Side-chain substitutions in a minibinder against cytochrome B562

A binder at this site on cytochrome B562 from Pasteurellaceae has to satisfy two kinds of chemistry at once. The target's helices present methionine, leucine, isoleucine and aromatic rings, which invite close nonpolar packing. Lysines and arginines border these residues, and their positive charges need either water or a polar partner. The structures and binding effects described here all come from computation, not from measurement.

Target sequence: MTFSKSWKTGLFAVLAIAALSSGAATANLKDEMRTIASNATTALKTDSAPTFVAALQNLSNAAEQAKQFLPYSLHDQAKDSAAVLDYQSGLQQLIDVSAESITLAEQGDLAQAKKHAEKLIELRDAFHKKYK

Starting binder sequence: NEFEEVSEKYFDKYEELMKSGKSKDEKKKETYELFDQMEEDQEKVVEENGGSEDARIQAAAYMLVNFIIVIAFLIALDNQ

Structure prediction before any mutation:
């Protein structure tokens, strides 16, 4: 059992059954979320503009892949549900904030770029208000 | 790292809940309760690390991805 990992098997079983996944989209949602969290941490902690940019590029790529976990087999009304809209919007906000922060870093002000990138983790507060 | 371990522990709990025979409404309610517990556990890890800025950043990052996972599970519930 070279690929039997407790983390991967459970999540994939639930979402893959619901999702009718493609081969490329069967990438573990857990792995994409780990990539998002670790690269957000790196970007907010680093003093290196190249490291900051690379971390946010990795984060953005993982967020794009995570959007593909939304199965195209969902019924039209499920696609318009509040949860689907929040999932898509949250991931898109990570992508947009990353691109904006990269632009700021490439303009030569890493401090301002990092301040902007704090929006990546502030999304939690917005969801806290909505779901609690 | 401990922040990731907490995140993975709660991911397993969401999966167990989704596989249970509970009603859809109970699963939604308990998913939110698990998320609250996850946030409490992440804050405990921050305290164990002296409340450092590094610890707070890591906790915030894993709380965020845990929330995104919760949304994905709510989508899965809507499709049962």
């Amino acid at each position: 059992m070279t690929f039997s990992k407790s983390w991967k098997t459970g999540l994939f079983a639930v979402l893959a059954i619901a999702a009718l996944s493609s081969g490329a989209a069967t990438a573990n949602l857990k792995d994409e979320m780990r990539t998002i969290a670790s690269n957000a941490t790196t970007a907010l902690k680093t003093d290196s503009a190249p490291t900051f940019v690379a971390a946010l590029q990795n984060l953005s790529n993982a967020a794009e892949q995570a959007k593909q976990f939304l199965p195209y087999s969902l019924h039209d009304q499920a696609k318009d549900s509040a949860a689907v809209l929040d999932y898509q919007s949250g991931l898109q906000q990570l992508i947009d904030v990353s691109a904006e922060s990269i632009t700021l870093a490439e303009q030569g002000d890493l401090a301002q770029a990092k301040k902007h990138a704090e929006k990546l983790i502030e999304l939690r507060d917005a969801f806290h208000k909505k779901y609690k | 790292n401990e922040f990731e371990e907490v995140s993975e522990k709660y991911f397993d709990k969401y999966e167990e809940l989704m596989k249970s025979g509970k009603s859809k409404d109970e699963k939604k309610k308990e998913t939110y309760e698990l998320f609250d517990q996850m946030e409490e556990d992440q804050e405990k890890v921050v305290e164990e690390n002296g409340g450092s800025e590094d610890a707070r950043i890591q906790a915030a990052a894993y709380m965020l991805v845990n929330f995104i996972i919760v949304i994905a599970f709510l989508i899965a519930l809507d499709n049962q």

The binder has 80 residues and three helices. Helix 3 supplies most of the packing, from I57, which rests against target T41 and L44, to N79, beside target L74. Helices 1 and 2 supply acidic groups: binder E4 and E8 form salt bridges with target R34, and binder D36 forms one with target K132. Each mutant is made from the best design so far, and substitutions always refer to the binder.

The first mutant, I57->P, is predicted to be far worse than the starting design. The isoleucine in helix 3 lies against target T41 and L44, whereas with proline the binder cannot be placed reliably on the target. Proline lacks the backbone NH that helical hydrogen bonding uses, so it may disturb the helix as well as remove packing.

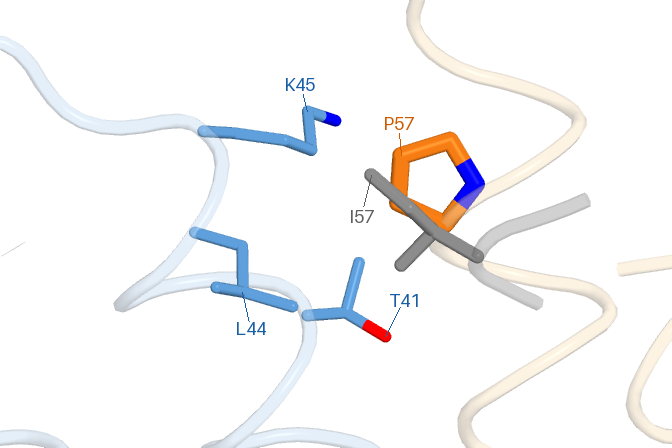
Binder I57->P, with the old side chain in gray, the new one in orange, and target T41, L44 and K45 in blue. Throughout, dashed lines are the polar contacts of just the one model drawn; a bond that most other predictions lack is treated as absent in the text.

Against the best design so far, Y62->V gives far weaker predicted binding. The tyrosine, also in helix 3, covers target A37, and the valine mutant yields no dependable model of the complex. A short, branched side chain probably cannot fill the space that the ring occupies.

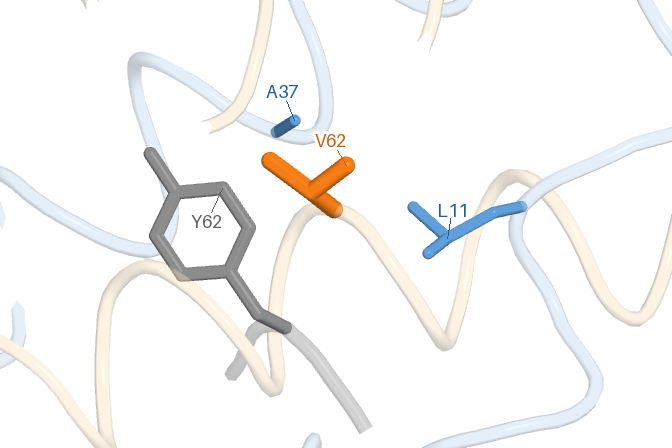
Binder Y62->V, with target L11 and A37.

In the modelled complex, F11->N is roughly neutral for affinity. The phenylalanine in helix 1 leans on target K30, while asparagine finds no lasting partner. The binder shifts, losing the salt bridge from its D36 to target K132 but bringing its L64 against target L94 and L120. These changes may offset one another, and the starting design is retained.

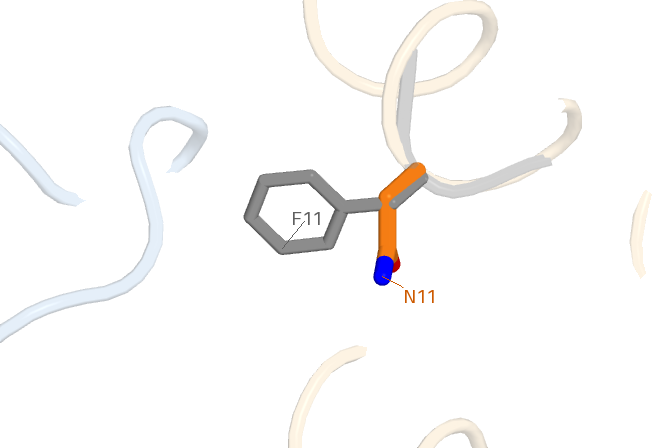
Binder F11->N, with the old binder overlaid on the new pose and no target residue near enough to draw.

Following F11->E, the binder is expected to hold the target far less tightly. No trustworthy bound arrangement emerges. Since asparagine is tolerated here, losing the ring's contact with target K30 is unlikely to be the cause. Another negative charge on an already acidic helix is a more plausible one.

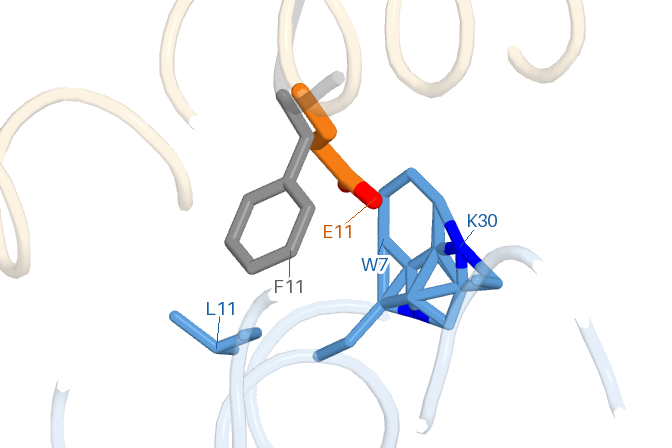
Binder F11->E overlaid on the earlier design's pose, with target W7, L11 and K30.

The double mutant E4->R/Y32->F is computed to be worse than the best design so far. In helix 1, arginine replaces a salt bridge to target R34 with two positive charges close together. In helix 2, phenylalanine keeps the tyrosine's contact with target Y131 and adds target F127. Repulsion is the likelier culprit, although neither substitution is tested alone.

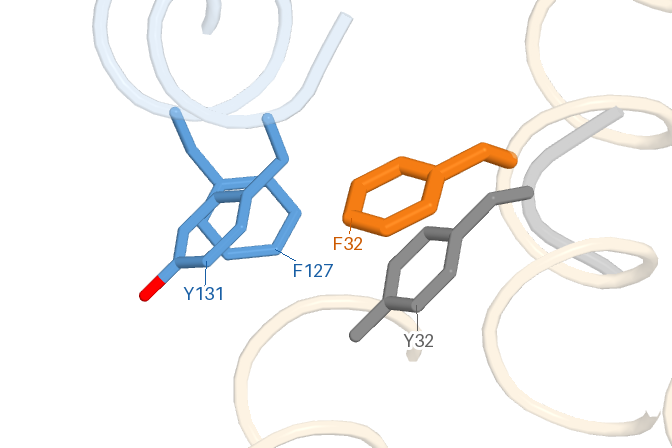
Binder Y32->F, with target F127 and Y131.

Compared with the best design so far, F67->L gives far stronger predicted binding. The phenylalanine in helix 3 touches target F127 and Y131, while leucine settles among target L123, R124 and F127. Binder F35 and V70 now also reach target F127, suggesting that the smaller side chain lets its neighbors close around that ring. This substitution is carried forward.

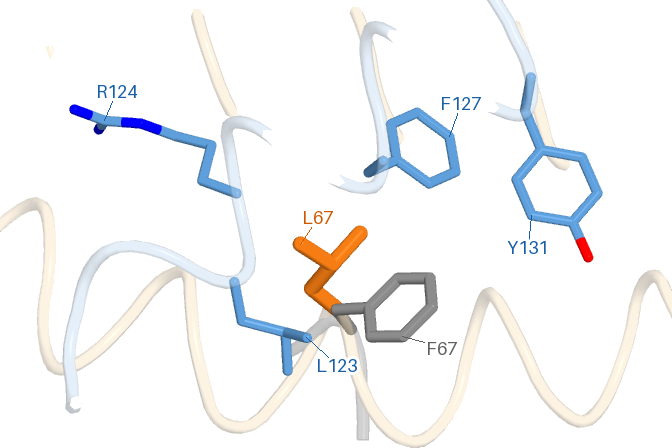
Binder F67->L, with target L123, R124, F127 and Y131.

For the bound pair, D54->E/Q58->K is predicted to be an affinity-neutral change. In helix 3, the longer glutamate turns a simple contact with target K45 into a salt bridge. The lysine keeps the glutamine's contact with target T41 but puts a positive charge near that same K45. Attraction and repulsion may cancel, and neither substitution is kept.

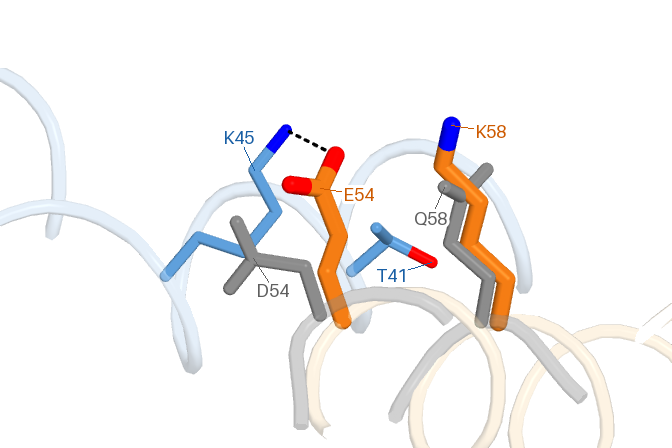
Binder D54->E/Q58->K, with target T41 and K45.

After E8->Q/V65->W, the binder is predicted to attach less tightly. Glutamine in helix 1 gives up the salt bridge to target R34 and only grazes it. In helix 3, valine fits against target M33, I36 and A37, but the bulkier tryptophan retains only M33. Either loss could account for the decline.

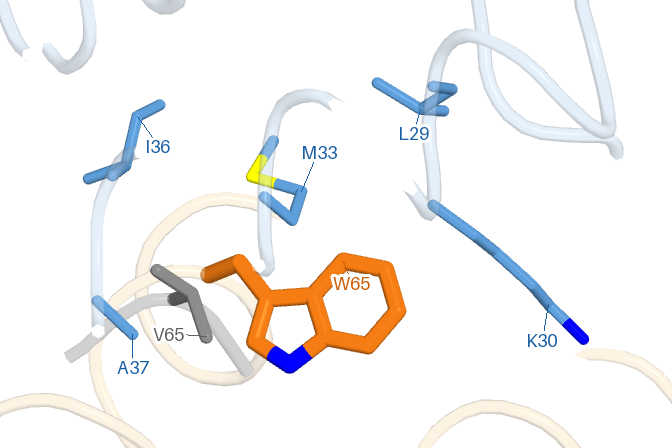
Binder V65->W, with target L29, K30, M33, I36 and A37.

With the best design so far as reference, I57->Y/Q58->T is computed to be far worse. Tyrosine keeps the contact with target L44 but trades target T41 for I121, and the short threonine scarcely reaches T41. Both positions thus loosen their hold on one target residue, which may explain the drop, though their shares cannot be separated.

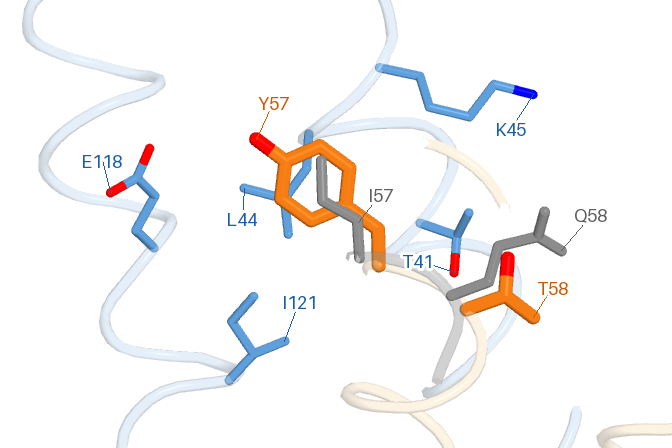
Binder I57->Y/Q58->T, with target T41, L44, K45, E118 and I121.

Q58->K alone, set against the best design so far, gives equivalent predicted binding. Lysine lies along target T41 as glutamine does, so a long, flexible side chain seems adequate here, with or without a charge. The result also implies that D54->E adds little in the earlier pair. Binder Q58 stays.

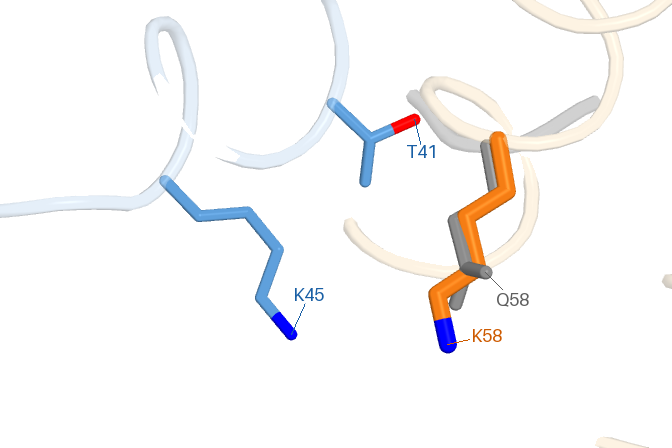
Binder Q58->K, with target T41 and K45.

In the modelled complex, M18->A/F35->W enhances affinity. Alanine in helix 1 touches target Y72 as well as S73, where methionine touches only S73. Tryptophan in helix 2 keeps the contact with target F127, and binder I68 gains target G90 and L94. Less bulk at one position and a broader ring at the other may improve the fit, but neither can be credited alone. Both are carried forward.

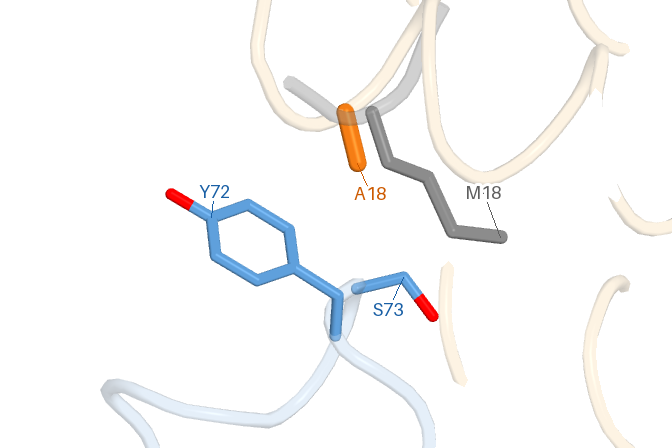
Binder M18->A, with target Y72 and S73.

Following A61->Q, binding is expected to be far less tight. The alanine in helix 3 sits against target A37, while glutamine extends to target A40, L44 and L120. Elsewhere, binder E39 loses its hydrogen bond to target H128. A polar amide is probably costly to bury in such nonpolar surroundings, even though it touches more of the target.

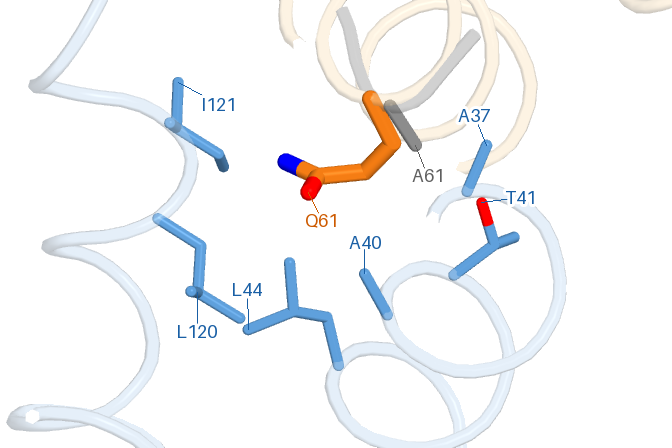
Binder A61->Q, with target A37, A40, T41, L44, L120 and I121.

The mutant I68->F is predicted to be about level with the best design so far. Both side chains reach from helix 3 to target Y87, G90, L91 and L94, and the ring exchanges target L123 for M33. The binder shifts, gaining a salt bridge from its E39 to target R124 while its E15 and A18 leave target Y72. The extra bulk seems to be accommodated without benefit, so isoleucine remains.

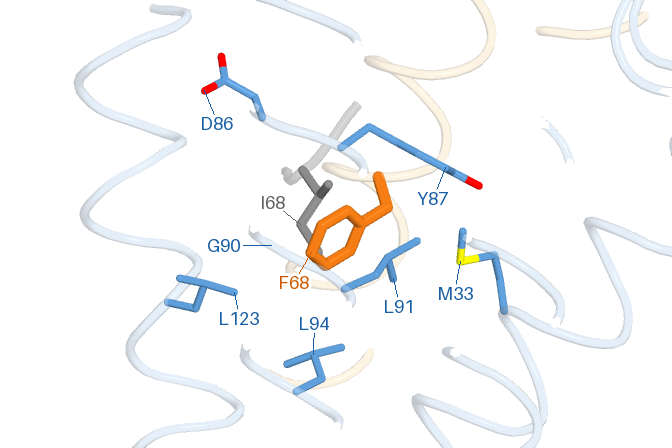
Binder I68->F, with target M33, Y87, G90, L91, L94 and L123.

Relative to the best design so far, F11->V gives similar computed binding. Phenylalanine here spans target L29, K30 and M33, and valine reaches only M33. Together with the asparagine mutant, this suggests that the ring's contacts contribute little. The substitution is not adopted.

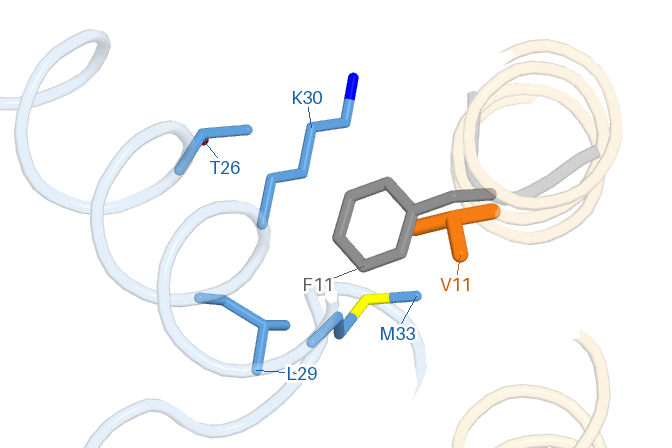
Binder F11->V, with target T26, L29, K30 and M33.

For the binder on its target, E8->D is predicted to be an affinity-enhancing change. Aspartate is one methylene shorter, yet it keeps both the contact with target K30 and the salt bridge to target R34, so local contacts do not explain the gain. Farther away, binder Y32 gains a hydrogen bond to the backbone of target Y131, and binder W35 meets the same residue, although binder E4 loses its salt bridge. A small adjustment across the interface may be responsible. The substitution is carried forward.

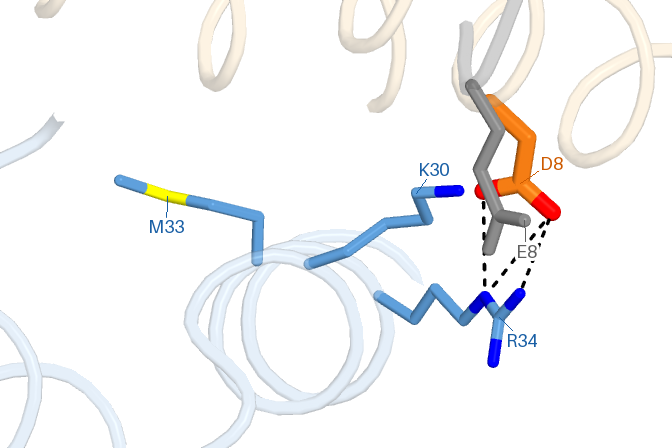
Binder E8->D, with target K30, M33 and R34.

With Q80->Y, the binder is expected to bind less tightly. This last residue lies just beyond helix 3, and neither side chain makes a persistent contact with the target. Binder W35 loses target H128 and K132, but nothing at the substituted position explains the result.

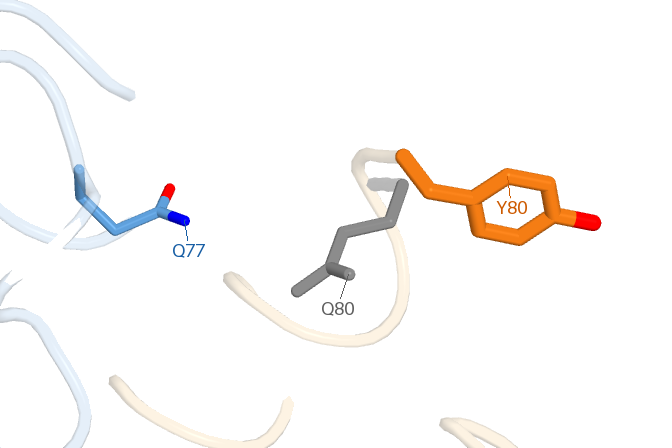
Binder Q80->Y, with target Q77.

The mutant Y62->H is computed to be far worse than the best design so far. Histidine still touches target A37, but binder W35 comes away from target H128, Y131 and K132. Since valine also fares badly here, the larger tyrosine ring may support the binder's overall seating in a way that its direct contact does not reveal.

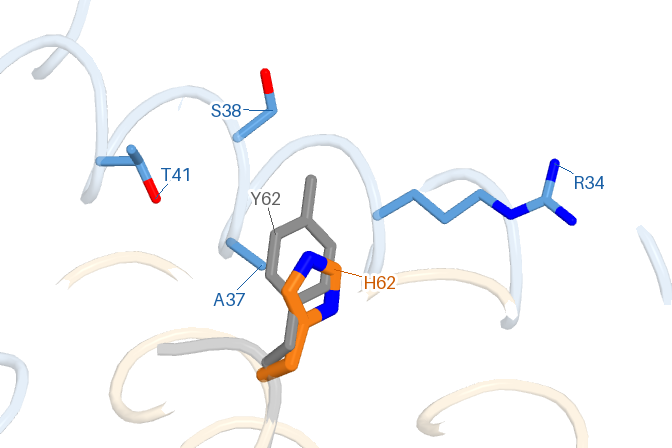
Binder Y62->H, with target R34, A37, S38 and T41.

Against the best design so far, D54->L gives weaker predicted binding. Both side chains touch target K45, but leucine cannot complement its charge, and binder Y32 also loses its hydrogen bond to target Y131. Given that glutamate is tolerated in the earlier pair, this position appears to prefer an acid.

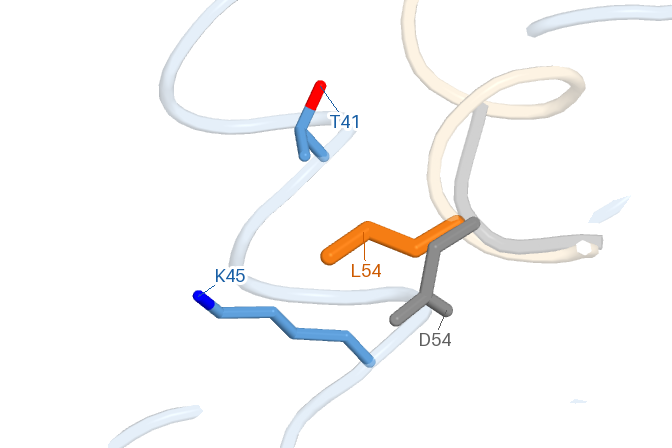
Binder D54->L, with target T41 and K45.

In the modelled complex, L64->W reduces affinity. Leucine in helix 3 fits against target L123, R124 and F127. Tryptophan keeps L123, reaches target L94, L120 and I121, and forms a hydrogen bond to the L120 backbone. However, binder Y32 loses its hydrogen bond and binder W35 leaves target H128, so the large ring may gain its contacts at the expense of helix 2.

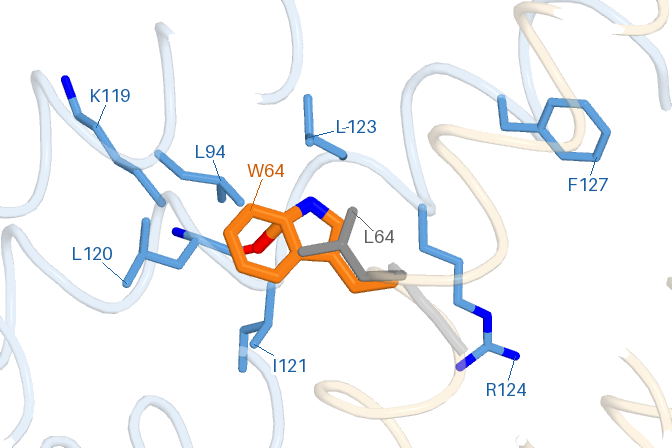
Binder L64->W, with target L94, L120, I121, L123, R124 and F127.

The best design overall carries E8->D/M18->A/F35->W/F67->L. It is predicted to bind far better than the start, and its interface is modelled with confidence.

Final binder sequence: NEFEEVSDKYFDKYEELAKSGKSKDEKKKETYELWDQMEEDQEKVVEENGGSEDARIQAAAYMLVNLIIVIAFLIALDNQ

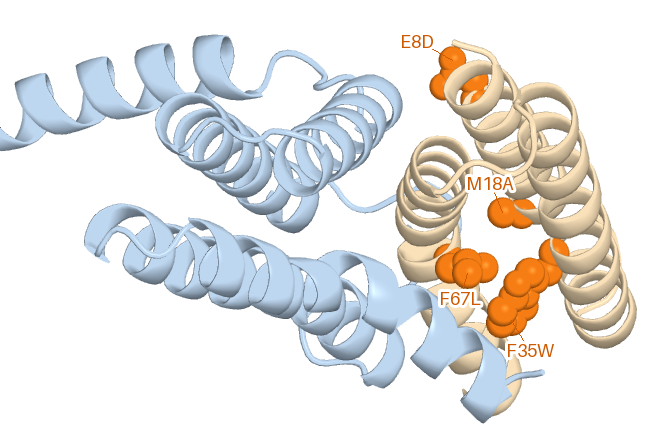
The whole final complex, with the target in pale blue, the binder in pale orange and the side chains that differ from the start as orange spheres.

For this target, the predictions favor a closely fitted, largely nonpolar face on binder helix 3: I57 against target L44, a small A61 and a full-sized Y62 at target A37, V65 against target M33 and I36, and L64, L67 and I68 around target F127. Leucine at binder position 67 brings the largest predicted gain, while position 68 accepts isoleucine or phenylalanine. Alanine at binder position 18 and tryptophan at 35 are favored as a pair.

Around that core, the predictions favor acids facing the target's basic residues, with binder D8 near target R34, binder D36 and E39 near target K132, and binder D54 near target K45. In the binder, they argue against proline at 57, glutamine at 61, smaller side chains at 62, tryptophan at 64, tyrosine at 80 and glutamate at the otherwise tolerant position 11. Less certainly, because the evidence comes from double mutants, they also discourage large rings at 57 and 65 and removing or reversing the negative charges that face target R34.